# Designing a minibinder for GrpE

The target is Protein GrpE from unclassified Chloroflexota.

Target sequence: MNDEMTTRDDVKNGSDDSSAQTAAEHLRDLQRLAAEFSNYRKRADAEKNDVVRYANADLIRRLLTVLDSFDRALEQMPPELQRFSWVEGIWLVERQLRAILEQEGLVPISAVGRLFDPFEMEAVMYDETSDVPEGTVISEMQKGYKLNDRAIRPALVKLAKAPQAHVKEAKE

Starting binder: MEELLKKIEKGGKELFKFMSSLLKKLAEAFKKAKDNNGNDDPIPEIADAIEKFLKKFRKYFIKFFKAVLKMLKEKKQ

In silico complex, binder last:
């Protein structure tokens, strides 16, 4: 069998070392592939959950415009109307809508009195006459909301600002 | 002025009743979707309920409030 002389060269050259290196290489490849598969699976699961939450968030975000409309209507309510019982009924409707949305995971962003947080807030006004530290939220121009720990709409806020070159210590 | 305020009170009470019924339908849609949704996609039913609520809210609430403001403005002239 002349092929055995060639076979002995092939066998001699790598049978044990090649098999041990090949087994070690396969083990490392399997460990790498398992880690990659685990990472893929975590990303796929996170993306699926984000799609469900995102679709729900889009629908809820549309309902936030109704809450804003109630707030605007109350701000514009003529004093002649504020004494009527149906005005209290309208507030009850607003609170019931808010309760439904809270059952879906809606939570208002508590902004006033905090330091500015760009993950939850957007600065739209500054006030240089305030006595509070720079970057403190003075007031809320529009309510922000989180859904399942994710801000679906930032709070629009007015911040305290101190001019660096023009800050006066004697205010009065 | 008394007759105008009486009309506004009556219209406001009817608006409240109507908005309450719309909100009840919205709440029922969310509840039904959760009760059914062990296995089903709830998004189409909820989207339809939200869209109907938004449409009726704009048609009746906004229109009523604007009409009241207009009537009060005309009375002051």
């Amino acid at each position: 069998m002349n092929d055995e002389m060639t076979t002995r060269d092939d066998v001699k050259n790598g049978s044990d070392d090649s098999s041990a290196q090949t087994a070690a290489e396969h083990l490392r490849d399997l460990q790498r592939l398992a880690a990659e598969f685990s990472n893929y699976r975590k990303r796929a699961d996170a993306e699926k959950n984000d799609v469900v939450r995102y679709a729900n968030a889009d629908l809820i975000r549309r309902l936030l415009t109704v809450l804003d409309s109630f707030d605007r209507a109350l701000e514009q309510m003529p004093p002649e109307l504020q004494r009527f019982s149906w005005v209290e009924g309208i507030w009850l409707v607003e609170r019931q809508l808010r309760a439904i949305l809270e059952q879906e995971g809606l939570v208002p962003i508590s902004a006033v009195g905090r330091l500015f947080d760009p993950f939850e807030m957007e600065a739209v006004m500054y006030d240089e006459t305030s006595d509070v530290p720079e970057g403190t939220v003075i007031s809320e121009m529009q309510k922000g909301y989180k859904l399942n720990d994710r801000a679906i709409r930032p709070a629009l806020v007015k911040l305290a600002k101190a001019p660096q070159a023009h800050v006066k210590e004697a205010k009065e | 002025m008394e007759e105008l305020l009486k009309k506004i009170e009556k219209g406001g009470k009817e608006l409240f009743k109507f908005m309450s019924s719309l909100l009840k339908k919205l709440a029922e849609a969310f509840k039904k979707a959760k009760d059914n949704n062990g296995n089903d996609d709830p998004i189409p039913e909820i989207a339809d309920a939200i869209e109907k609520f938004l449409k009726k809210f704009r048609k009746y609430f906004i229109k009523f409030f604007k009409a009241v403001l207009k009537m009060l403005k005309e009375k002051k002239q």

Every structure and every effect on binding described here comes from computation, not experiment.

## Step 1

What do Leu26Ala in binder helix 1 and Ala47Ser in helix 2 do?

Result: A large predicted loss, with no reliable binding arrangement. Leu26 originally grazes target Leu63 and Leu97, while Ala47 rests against target Leu59. Less bulk and more polarity may both weaken this hydrophobic contact.

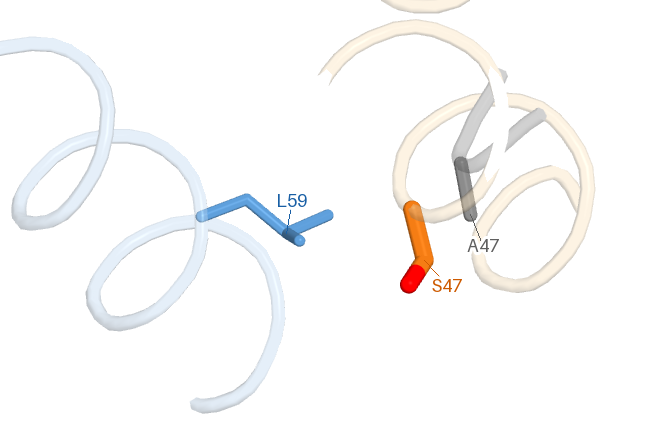
Ala47Ser near target Leu59, with the old side chain gray, the new one orange and target residues blue. Throughout, dashed lines are the polar contacts of just the one model drawn; the text counts only contacts that most of the models share.

## Step 2

How do Lys13Leu, Ile46Tyr and Glu51Trp fare?

Result: The trio is computed to be strongly unfavorable, and its placement is uncertain. Lys13 had brushed target Ser85 and Trp86. The aromatics replace Ile46's contact with target Leu59 and Glu51's salt bridge to target Arg62, suggesting crowding or lost charge pairing.

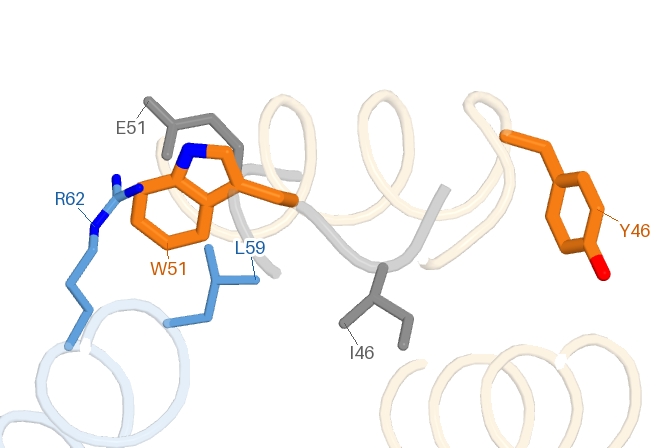
Glu51Trp and Ile46Tyr near target Leu59 and Arg62, overlaid on the earlier complex.

## Step 3

What follows from Lys34Leu and Phe53Arg?

Result: Predicted binding falls sharply, leaving no dependable complex. Leucine cannot reproduce Lys34's salt bridge to target Glu104, and arginine probably suits Phe53's nonpolar partners, target Leu63 and Val66, poorly.

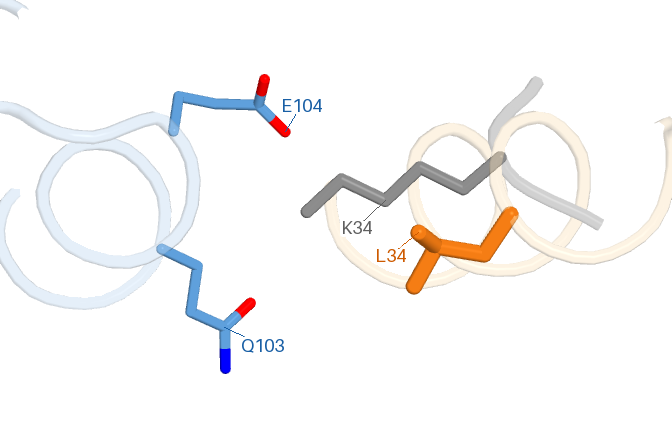
Lys34Leu near target Gln103 and Glu104, overlaid on the earlier complex.

## Step 4

What about Lys34Glu with Ala47Phe?

Result: This is a large predicted loss, without a credible docking position. Glu34 may repel target Glu104, and phenylalanine may overfill alanine's space beside target Leu59.

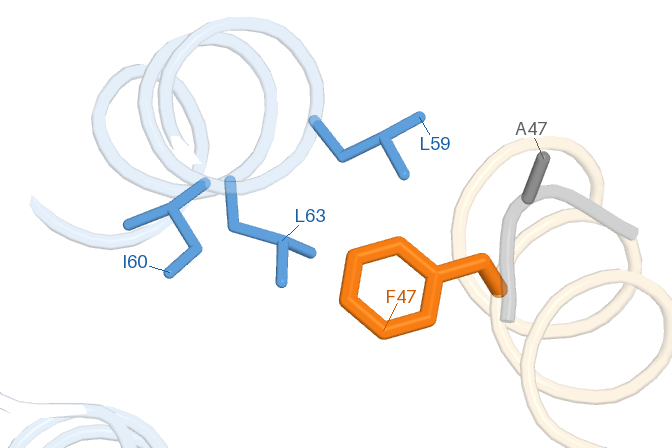
Ala47Phe near target Leu59, Ile60 and Leu63, overlaid on the earlier complex.

## Step 5

How does helix 2 respond to Glu51Asp and Leu54Ile?

Result: A predicted gain makes this the incumbent. The shorter Asp51 keeps the salt bridge to target Arg62, while Ile54 touches Arg62 and adds target Leu63. Preserving charge while extending hydrophobic contact plausibly helps.

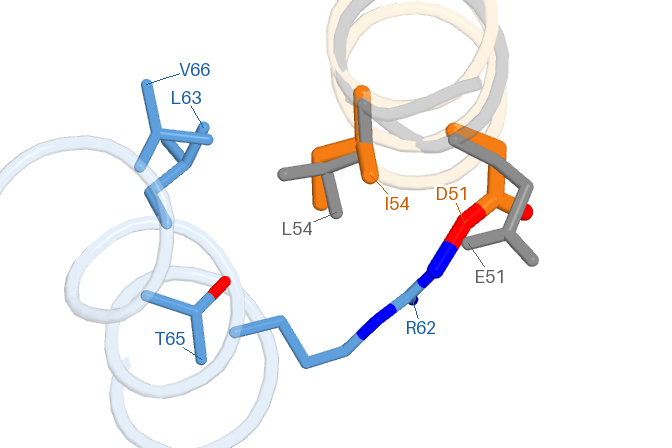
Leu54Ile and Glu51Asp beside target Arg62, Leu63, Thr65 and Val66.

## Step 6

Do Leu26Thr and Asp40Pro make a difference?

Result: The computed effect is neutral, so the incumbent stays. Thr26 gives up only faint contacts with target Leu63 and Leu97, and neither residue at binder position 40 consistently reaches the target.

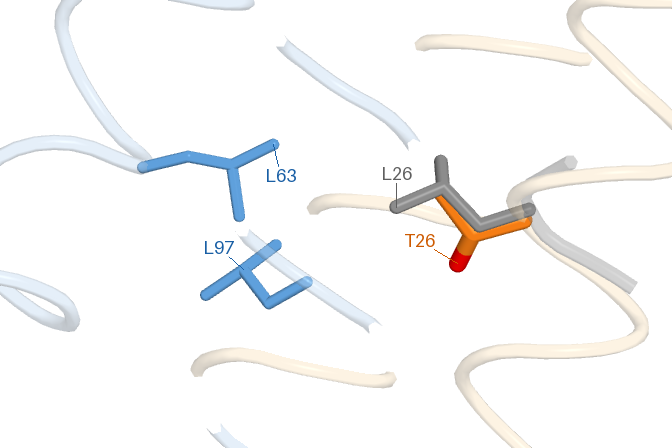
Leu26Thr near target Leu63 and Leu97.

## Step 7

What happens with Ile8Val and Phe16Leu in helix 1?

Result: Predicted binding is essentially unchanged, and neither mutation is kept. Previously without stable contact, binder position 8 gains target Phe84 and a backbone hydrogen bond to Trp86. Leu16 retains target Trp86 and Gly89 but loses Ile90 and Val93, perhaps offsetting this.

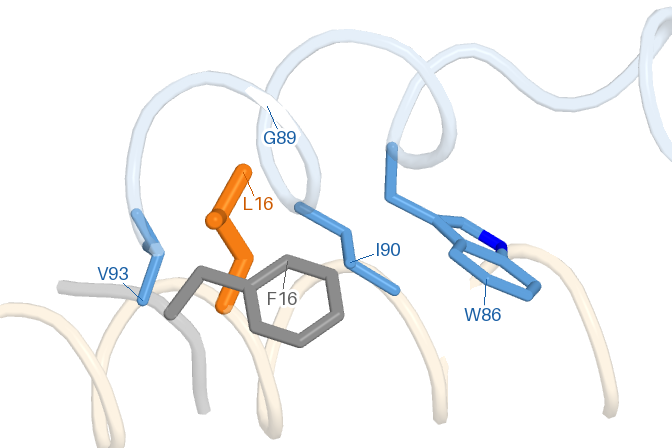
Phe16Leu beside target Trp86, Gly89, Ile90 and Val93.

## Step 8

And if Phe16Leu accompanies Asp40Pro?

Result: The pair is computed to be favorable and joins the incumbent. Leu16 now keeps target Ile90 alongside Trp86 and Gly89, losing only Val93, while binder Ile8 gains target Phe84 and a backbone hydrogen bond to Trp86. Pro40 makes no lasting contact but might stiffen the start of helix 2. Both mutations previously appeared in neutral pairs, so neither earns sole credit.

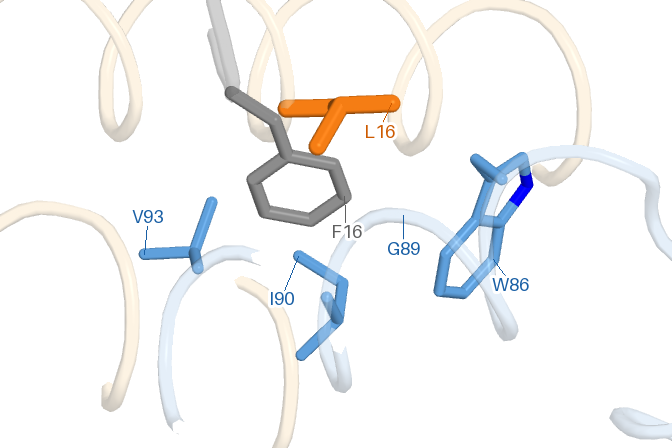
Phe16Leu with target Trp86, Gly89, Ile90 and Val93.

## Step 9

How do Lys34Arg and Phe65His compare with the incumbent?

Result: They bring a large predicted loss. Arg34 preserves the salt bridge to target Glu104, but His65 trades target Ala73 and Met77 for Pro78, and several other hydrophobic contacts along helix 2 disappear. The more polar histidine is the likelier cause, though it is not tested alone.

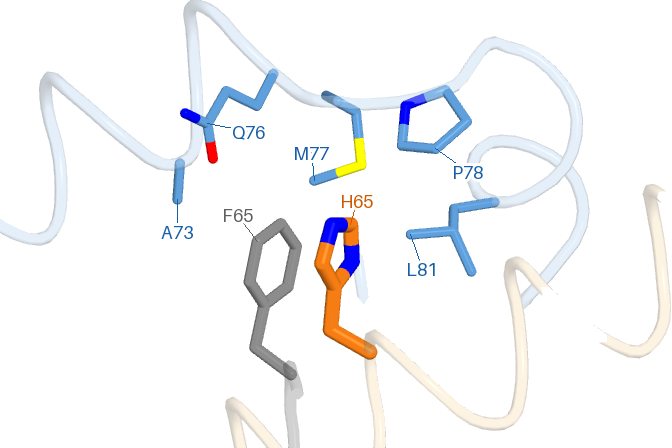
Phe65His near target Ala73, Gln76, Met77, Pro78 and Leu81.

## Step 10

What comes of Ile8Val, Gly11Glu and Met71Phe?

Result: The set is computed to be unfavorable. Val8 still touches target Trp86 but loses Phe84 and the backbone hydrogen bond. Binder position 11 remains out of contact. Phe71 newly reaches target Pro78 and Leu81, apparently without compensating.

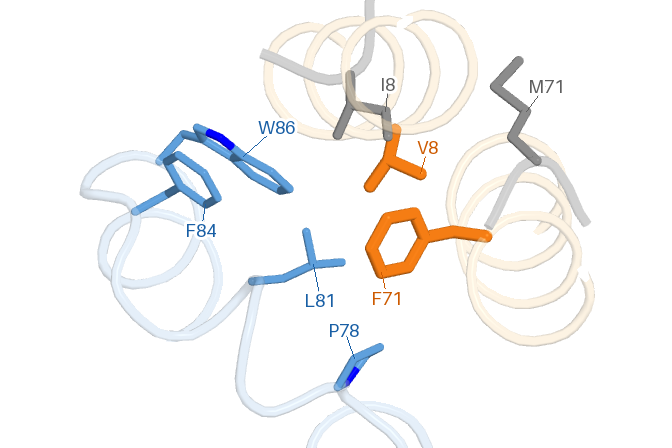
Ile8Val and Met71Phe near target Pro78, Leu81, Phe84 and Trp86.

## Step 11

What do Met19Ser, Leu26Thr and Phe65Met do together?

Result: All three are carried forward with a predicted gain. Ser19 keeps target Val93, Thr26 switches from target Leu63 to Leu97, and Met65 retains target Ala73 while exchanging Met77 for Gln76. The binder shifts, bringing its Ile8 to target Leu81, away from Phe84, and its Leu22 to target Val66. Smaller or more flexible side chains may permit this reseating.

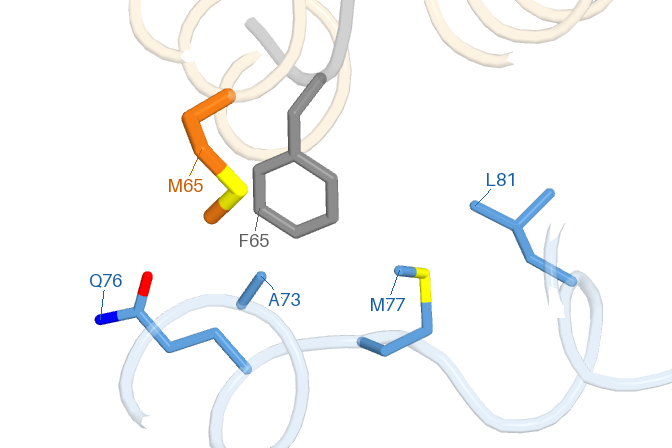
Phe65Met near target Ala73, Gln76, Met77 and Leu81.

## Step 12

How do Ile54Arg, Phe64Asp and Leu69Trp perform?

Result: A predicted loss leaves the incumbent in place. The binder moves, and Arg54 meets target Thr65 instead of Arg62, Leu63 and Val66. Asp64 loses target Met77 and Trp86. Trp69 reaches target Pro78, where leucine only skimmed Gln76, but charging two hydrophobic positions probably costs more.

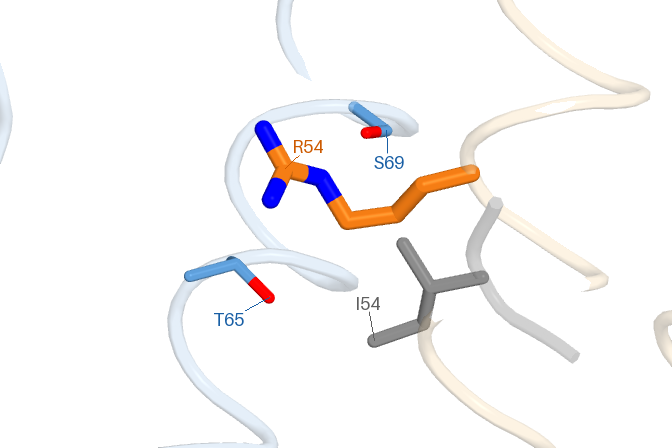
Ile54Arg near target Thr65 and Ser69, with the old binder overlaid on the new complex.

## Step 13

What is the effect of Glu9Phe, Gly12Leu and Phe64Met?

Result: They are computed to be highly unfavorable, with no trustworthy placement. All three original residues adjoin target Trp86, with Gly12 also near Ile90 and Phe64 against Met77. Added bulk at binder positions 9 and 12 may crowd the tryptophan just as Phe64's ring is removed.

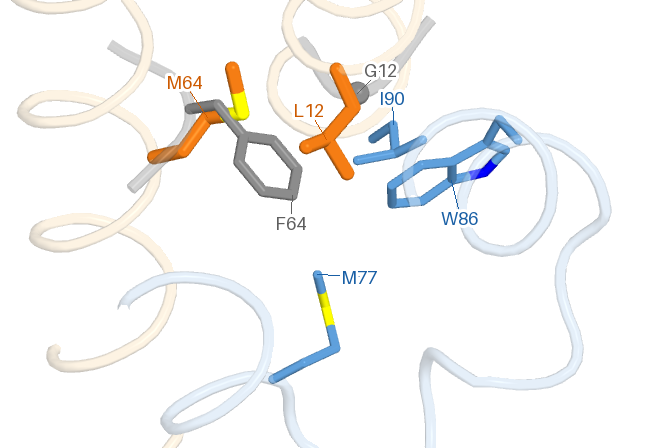
Phe64Met and Gly12Leu near target Met77, Trp86 and Ile90, overlaid on the earlier complex.

## Step 14

How does helix 1 respond to Leu22Phe and Phe30Thr?

Result: The predicted loss is large, and the complex becomes uncertain. Phe30 had spanned target Leu59, Ile60, Leu63, Leu101 and Glu104, a surface threonine is probably too small to cover. Phe22 may also fit less well than leucine against target Val66.

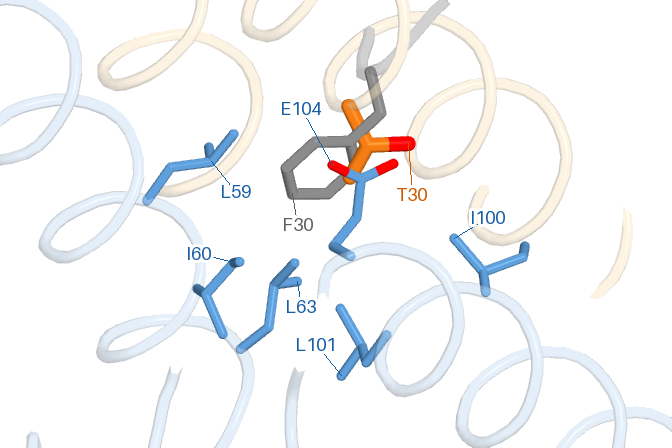
Phe30Thr near target Leu59, Ile60, Leu63, Ile100, Leu101 and Glu104.

## Step 15

What do Ala33Leu and Arg58Gln change?

Result: They yield a predicted gain and enter the incumbent. Leu33 reaches target Ala55, Asn56 and Leu59, where alanine had no stable contact. Arg58 merely skimmed target Thr65, whereas Gln58 hydrogen-bonds to its backbone and side chain and to Ser69. Each seems to match the local chemistry.

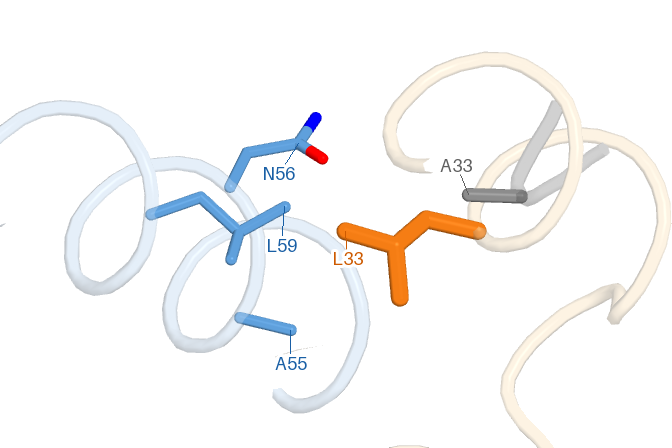
Ala33Leu beside target Ala55, Asn56 and Leu59.

## Step 16

What happens with Ser20Trp, Leu22Ser and Phe61Arg?

Result: The combination is computed to be very unfavorable and is dropped. Trp20 turns a faint contact with target Val93 into packing against Leu92 and Val93, but Ser22 loses target Val66. Arg61 still touches target Ser69 yet lies near Arg72, suggesting repulsion. Binder Gln58 also loses a hydrogen bond to target Thr65.

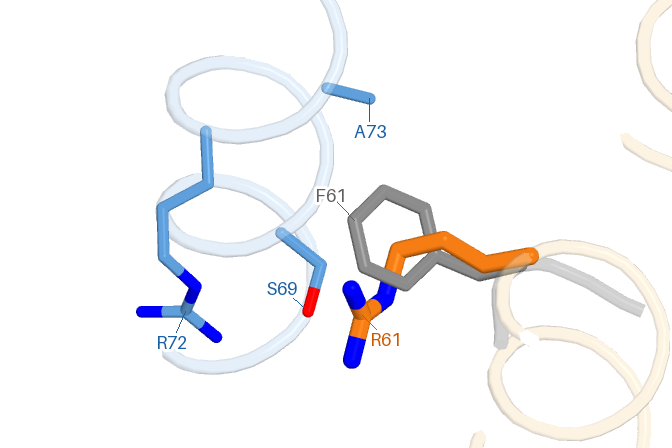
Phe61Arg near target Ser69, Arg72 and Ala73.

## The resulting design

The best design comes from step 15 and carries the mutations of steps 5, 8, 11 and 15. Its predicted gain over the start is large, and its interface is confidently modelled.

Final binder: MEELLKKIEKGGKELLKFSSSLLKKTAEAFKKLKDNNGNPDPIPEIADAIDKFIKKFQKYFIKFMKAVLKMLKEKKQ

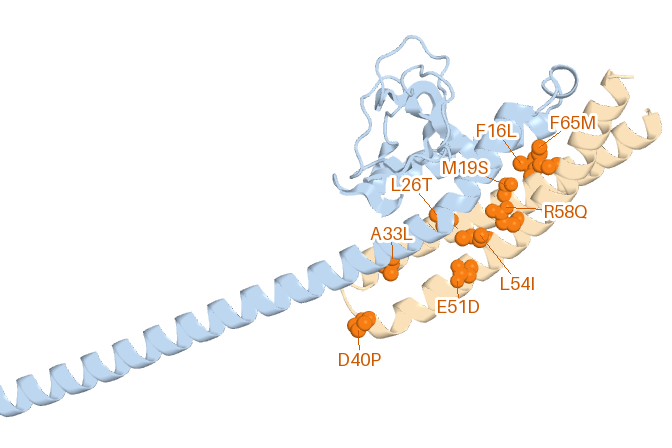
The final complex, with the target pale blue, the binder pale orange and side chains differing from the start as orange spheres.

## What this target wants

The predictions favor broad hydrophobic coverage of the target's helices. Binder Phe30, Leu33, Ile46, Ile50 and Ile54 cover the surface from target Ala55 to Val66, with Leu22 and Phe57 also meeting Val66. Binder Ile8, Leu16 and Phe64 surround target Trp86, Leu23 reaches target Val93 and Leu97, and flexible Met65 meets target Ala73.

Polar groups are favored where they have partners: an acid at binder position 51 for target Arg62, and glutamine at 58 for target Thr65 and Ser69. Serine and threonine are accommodated at binder positions 19 and 26.

Because mutations come in groups, the warnings are inferences. The predictions argue against charges at binder positions 53, 54, 61 and 64, histidine at 65, shrinking Phe30, and added bulk at 12 or 47.